Substitutions in a minibinder against a Chloroflexota nucleotidyl transferase domain protein

The target was a polymerase nucleotidyl transferase domain-containing protein from Chloroflexota: MATSNPSRVKIKIPKKELIALCRRYQVQKLALFGSVLGNNFSADSDVDVLVSFLPNARIGLLTFSRLQRELAELFHRPVDLVPMDGLKPLIRDSVLADIEEIYAA

The starting design was a minibinder of 88 residues: SRLRRFLERFLRVFRERVRRGEAITAGEAARYRRGADRISYRVLRHFVYDAIDLLANDIRKVPVDEALAMGDTIQRFAERQGYDDDDQ

The site combined a hydrophobic patch, formed by target L61, L62, F64 and P83, with a polar border. The target helix bearing the two leucines also presented S65, R66, Q68 and R69, while D80 lay on a strand, and G86 and K88 followed further along the chain. The binder met this surface mainly with helices 3 and 4 and the adjoining loops.

All structures and outcomes described here were computed, and none was measured. Each mutant was built from and compared with the reference, meaning the best design up to that point, initially the starting design. Substitutions always refer to the binder.

The first mutant, E66F, replaced a helix 4 glutamate that lay against target R66 and formed a salt bridge with it. Predicted affinity decreased sharply. The phenylalanine touched target L62, S65, R66 and R69, but its ring could offer the arginines neither a salt bridge nor a conventional hydrogen bond. The wider contact probably did not pay for the loss of a polar partner.

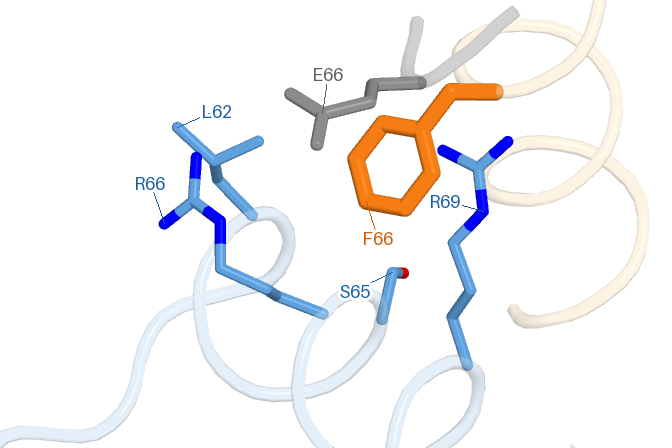
E66F is shown with target L62, S65, R66 and R69, with the old side chain in gray, the new one in orange and target residues in blue. These views use one predicted model apiece and draw its polar contacts as dashes; only those that persist from model to model count as bonds in the text.

E66S exchanged the same partner of target R66 for serine. This too was expected to reduce affinity greatly. The serine only grazed target L62 and R69, and binder D65 lost its salt bridge to target R69, although binder Y41 gained contact with target P89. Polarity alone seemed insufficient, perhaps because serine was too short to bond with the arginines.

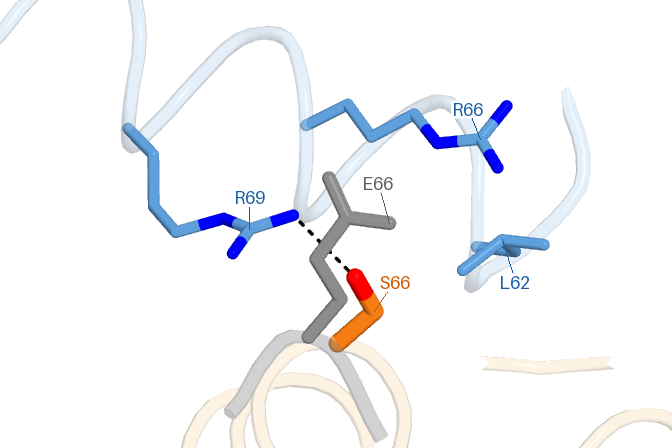
E66S is shown with target L62, R66 and R69.

A69R altered a helix 4 alanine that made only glancing contact with target S65 and R69. Predicted affinity was essentially unchanged, and the substitution was not kept. The new arginine rested against target R69, bringing two positive charges together, and the salt bridge from binder D65 disappeared. Added contact may have offset the repulsion, or that bridge may have been worth little.

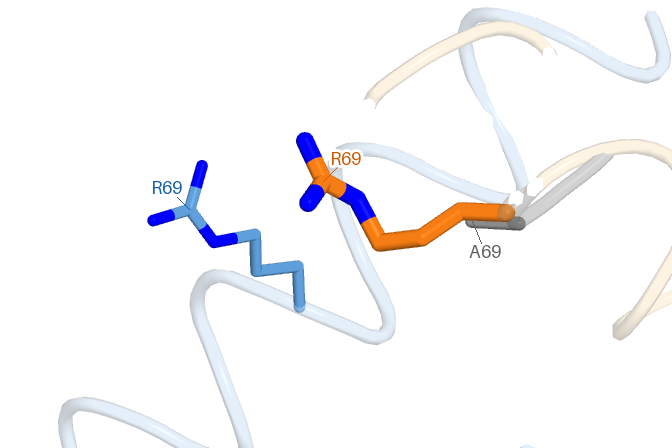
Binder A69R is shown with target R69.

Y41L+E66Q+M70Q changed three contacts together. Binder Y41, in a loop, had touched target G86 and hydrogen-bonded to its backbone, E66 had paired with target R66, and M70 in helix 4 had covered target L61 and L62. A large decrease in predicted affinity followed. The binder could not be placed reliably on the target, so no new contacts could be read. Putting a polar glutamine against two leucines was one plausible cost, but the three effects could not be separated.

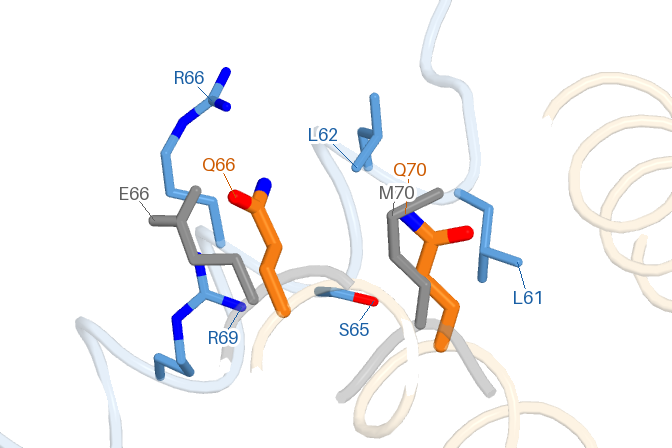
M70Q and E66Q are shown with target L61, L62, S65, R66 and R69.

Y41P+A69T+R76Q replaced the tyrosine bonded to target G86, the alanine near target S65 and R69, and a helix 4 arginine hydrogen-bonded to target Q68. The combination was expected to reduce affinity. All three new residues merely brushed the target, while binder V43 gained contact with target D85 and G86, and binder R80 with target F33. The two lost hydrogen bonds may have outweighed these gains.

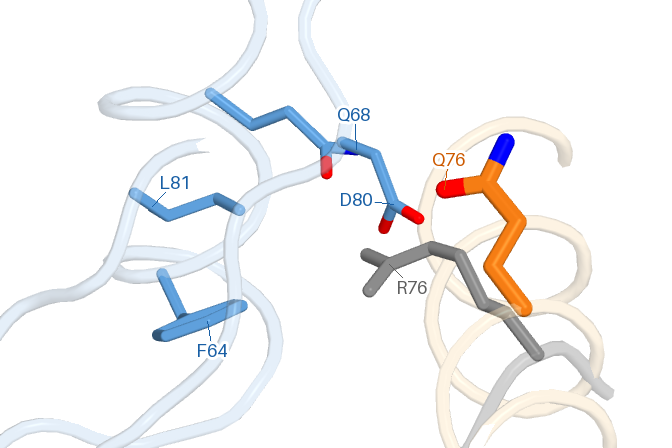
R76Q is shown with target F64, Q68, D80 and L81.

F47V+D50E+F77I involved the residues facing the hydrophobic patch. In binder helix 3, F47 had lain against target G60, L61 and F64, and D50 had touched target L61 and hydrogen-bonded to its backbone. In helix 4, F77 had contacted target F64 and P83. Predicted affinity fell steeply, and no trustworthy bound arrangement emerged. Shrinking two aromatic side chains could have left gaps, and lengthening the aspartate could have spoiled its hydrogen bond, but neither change was tested alone.

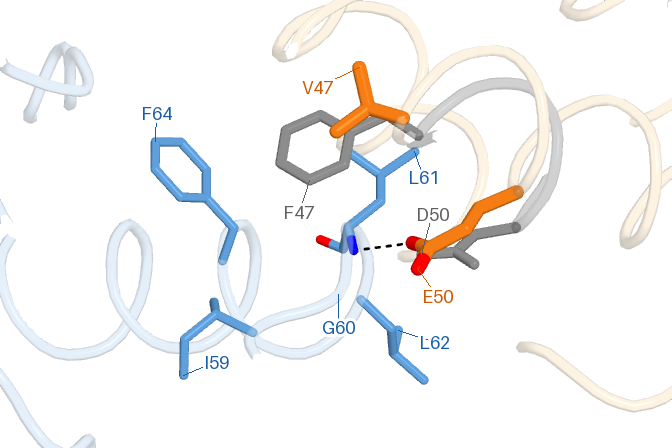
D50E and F47V are shown with target I59, G60, L61, L62 and F64.

Y41R+F47K+E66D, still made from the starting design, changed the tyrosine at target G86, the phenylalanine on the hydrophobic patch and the glutamate at target R66. Predicted affinity stayed about level, so the reference stood. Binder R41 hydrogen-bonded to the backbone of target G86 and L87, and binder D66 touched target L62 and formed salt bridges with target R66 and R69. Binder K47 retained contact only with target L61, and binder F77 lost target P83, among other shifts. Better polar pairing may have balanced poorer hydrophobic coverage, since a neutral combination need not consist of neutral parts.

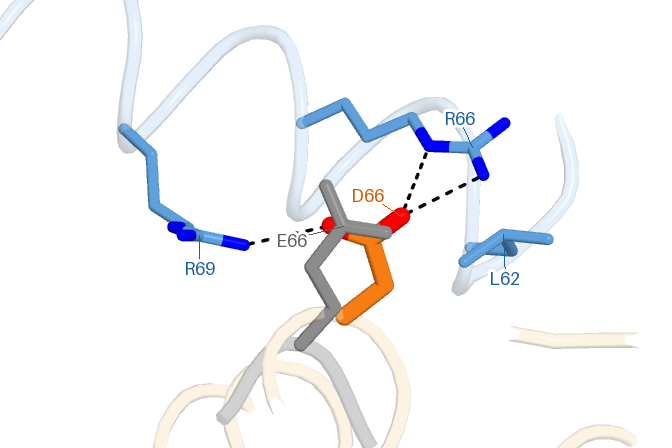
E66D is shown with target L62, R66 and R69.

F47W changed only the helix 3 phenylalanine that touched target G60, L61 and F64. Predicted affinity increased, and this mutant became the reference. The tryptophan kept target L61 and F64, gave up G60 and reached P83. Its larger ring system probably spanned the hydrophobic patch more fully.

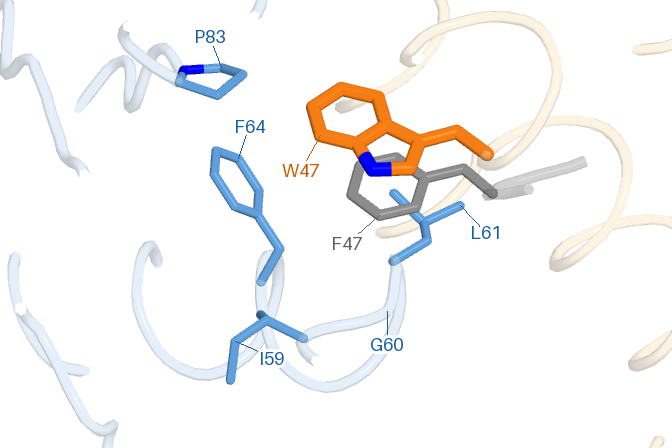
F47W is shown with target I59, G60, L61, F64 and P83.

V43F+W47F+D65E replaced a helix 3 valine resting on target G86, the tryptophan across target L61, F64 and P83, and the helix 4 aspartate paired with target R69. The result was a decrease in predicted affinity. Binder F43 spread over target P83, D85 and G86, F47 resumed its earlier contacts, and E65 found no lasting partner. Undoing the tryptophan substitution likely contributed, given its effect alone, while the roles of the other two remained uncertain.

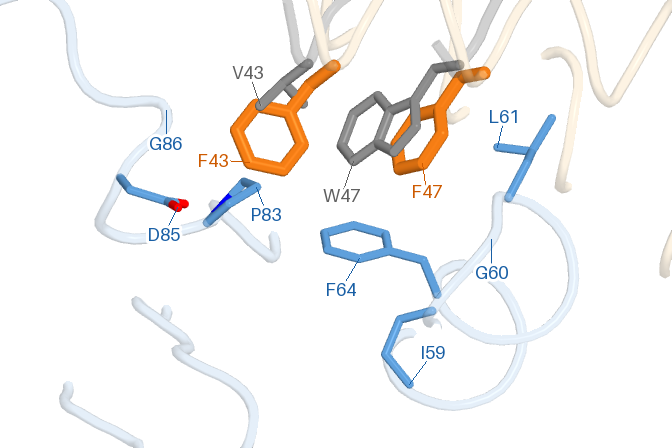
W47F and V43F are shown with target G60, L61, F64, P83, D85 and G86.

A69P+R76Y+Q81R lay wholly in helix 4. In the reference, binder A69 skimmed target S65 and R69, R76 bonded to target Q68 and D80, and Q81 lay against target K88 with hydrogen bonds involving the backbone. This mutant was expected to reduce affinity severely. Binder Y76 hydrogen-bonded to target D80 but lost the salt bridge and the bond to Q68, while binder R81 touched target G86 in place of K88. The proline hardly met the target, but with no backbone amide hydrogen it may have disturbed helix 4. Any of these changes could have contributed.

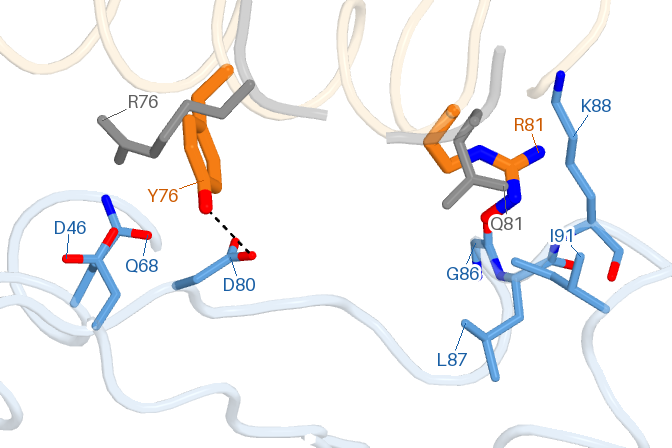
Q81R and R76Y are shown with target Q68, D80, G86, L87 and K88.

T73I replaced a helix 4 threonine that touched target L61 and F64 and hydrogen-bonded to target S65 and Q68. It was expected to enhance affinity and joined W47 in the reference. The isoleucine contacted all four target residues without those hydrogen bonds, and binder E66 took over the salt bridge to target R69 from binder D65. Extra nonpolar surface beside the patch was apparently worth more than the hydroxyl, whose bonds to the target would partly just replace bonds to water.

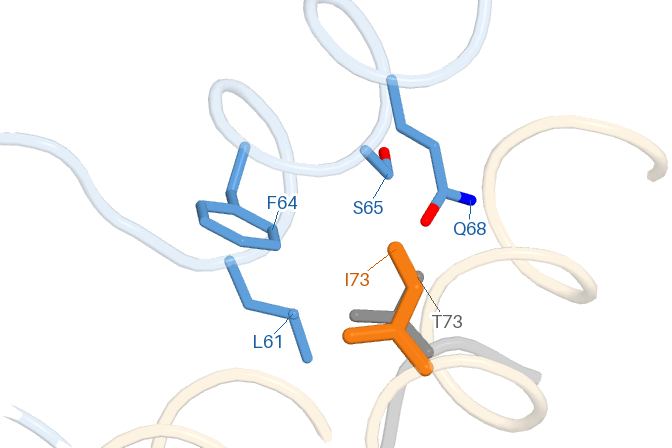
T73I is shown with target L61, F64, S65 and Q68.

D37E lengthened a helix 2 aspartate that had no persistent contact with the target. Predicted affinity hardly moved, and the reference was retained. The glutamate likewise made no lasting contact. Binder G82 and D85 lost their bonds to target K88, which suggested that those loop interactions contributed little.

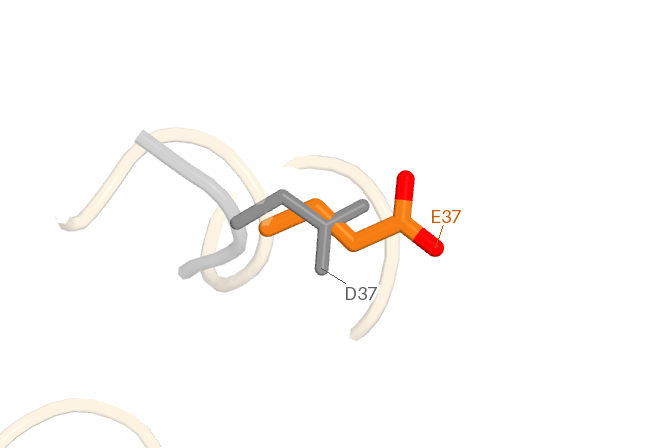
D37E is shown with no target residue near enough to be drawn.

G82Q added a side chain to a loop glycine that had a backbone hydrogen bond with target K88. No appreciable change in affinity was predicted, and the glycine stayed. The glutamine did not engage the target, so this hydrogen bond again appeared dispensable.

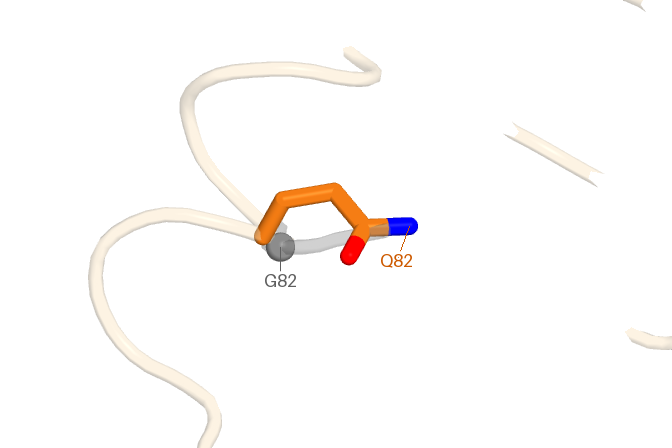
G82Q is shown with no target residue within drawing distance.

S40A+Y41N+Y49L changed two loop residues and one in helix 3. Binder S40 and Y49 had no stable target contacts, and Y41 by now leaned on target K88. Predicted affinity increased, and all three substitutions entered the reference. Binder N41 hydrogen-bonded to the backbone of target G86, while A40 and L49 remained without partners. Target K88 gained a salt bridge with binder D84 and lost bonds to binder Q81, G82 and D85. The asparagine may have helped seat the loop, but the other two substitutions could have acted through the binder's own structure, so none could be credited alone.

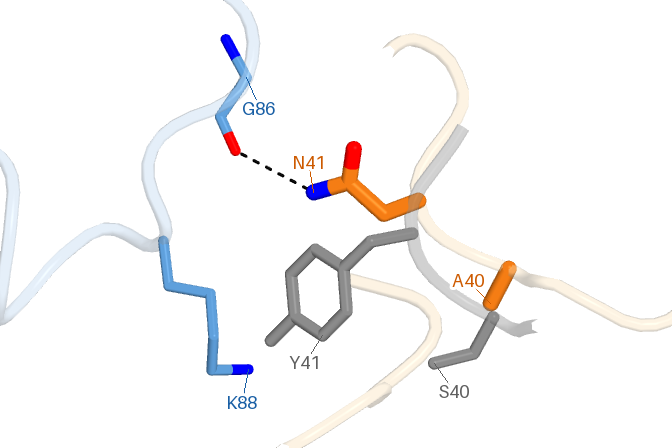
Y41N and S40A are shown with target G86 and K88.

E66Q removed the charge from the glutamate that now formed salt bridges with both target R66 and R69. Predicted affinity remained about the same, and the glutamate was kept. The glutamine hydrogen-bonded to target R69 and to the side chain and backbone of target S65. Taken with the phenylalanine and serine results, this suggested that the position needed a polar group with enough reach, and that in this background the group did not have to be charged.

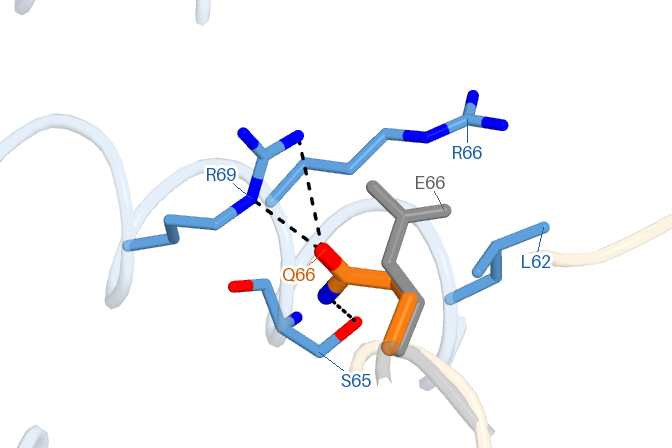
E66Q is shown with target L62, S65, R66 and R69.

R76K replaced the helix 4 arginine that had a hydrogen bond to target Q68 and a salt bridge to target D80. The substitution left predicted affinity much as it was and was not adopted. The lysine made only faint contact with target D46 and D80. The contacts did not explain why losing both bonds cost so little.

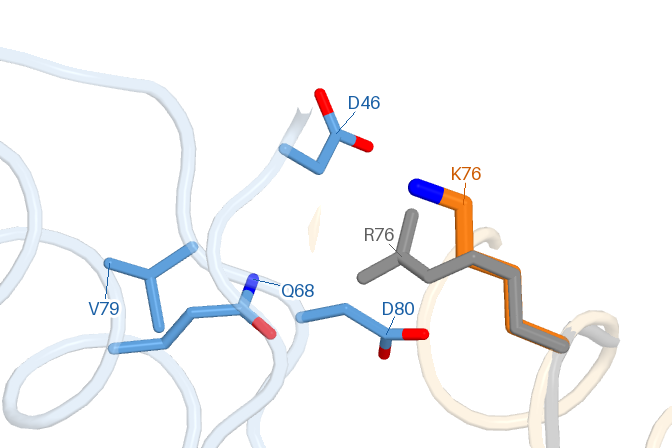
R76K is shown with target D46, Q68, V79 and D80.

D86E altered an aspartate in the binder's acidic tail that only grazed target K88. The expected effect on affinity was negligible, and the reference did not change. The glutamate held no consistent contact, as might be expected of a loose position at the edge of the site.

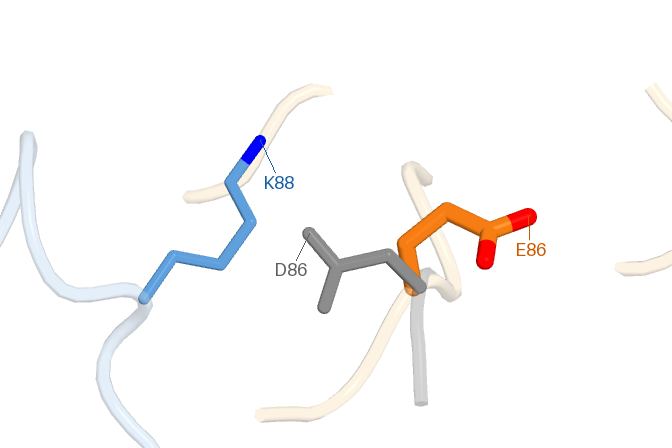
D86E is shown with target K88.

The best design overall was S40A+Y41N+F47W+Y49L+T73I, which had a confidently modelled interface and a large increase in predicted affinity over the start. Its sequence was: SRLRRFLERFLRVFRERVRRGEAITAGEAARYRRGADRIANRVLRHWVLDAIDLLANDIRKVPVDEALAMGDIIQRFAERQGYDDDDQ

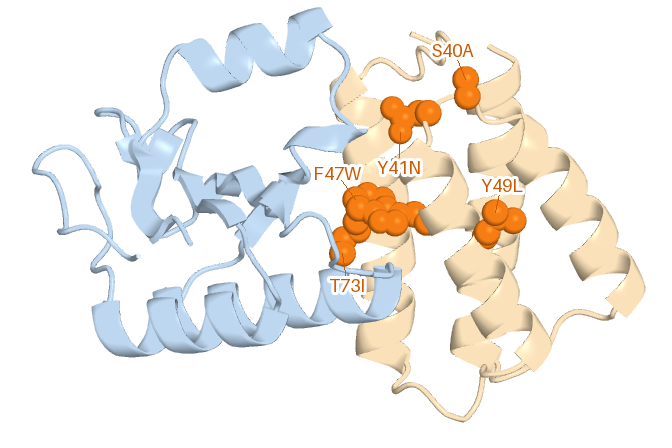
The whole final complex is shown with the target in pale blue, the binder in pale orange and the side chains that differ from the start as orange spheres.

The predictions favored, above all, fuller nonpolar coverage of target L61, F64 and P83. Tryptophan at binder position 47 and isoleucine at 73 each increased predicted affinity as single substitutions. Binder V62, M70, I74 and F77 completed the hydrophobic face, and D50 bonded to the backbone of target L61, although their individual contributions were not isolated.

Around that center, the predictions favored an acid or a glutamine at binder position 66, able to bond with the target's R66 and R69 region. The best design also placed N41 at the backbone of target G86, R80 at target D48 and D80, and Q81 and D84 at target K88. Binder positions 37, 82 and 86 were indifferent to the substitutions tried, and 76 tolerated lysine. The predictions argued against phenylalanine or serine at 66 and, less certainly because these came in combinations, against small replacements for the aromatics at 47 and 77, a polar residue at 70, and proline within helix 4.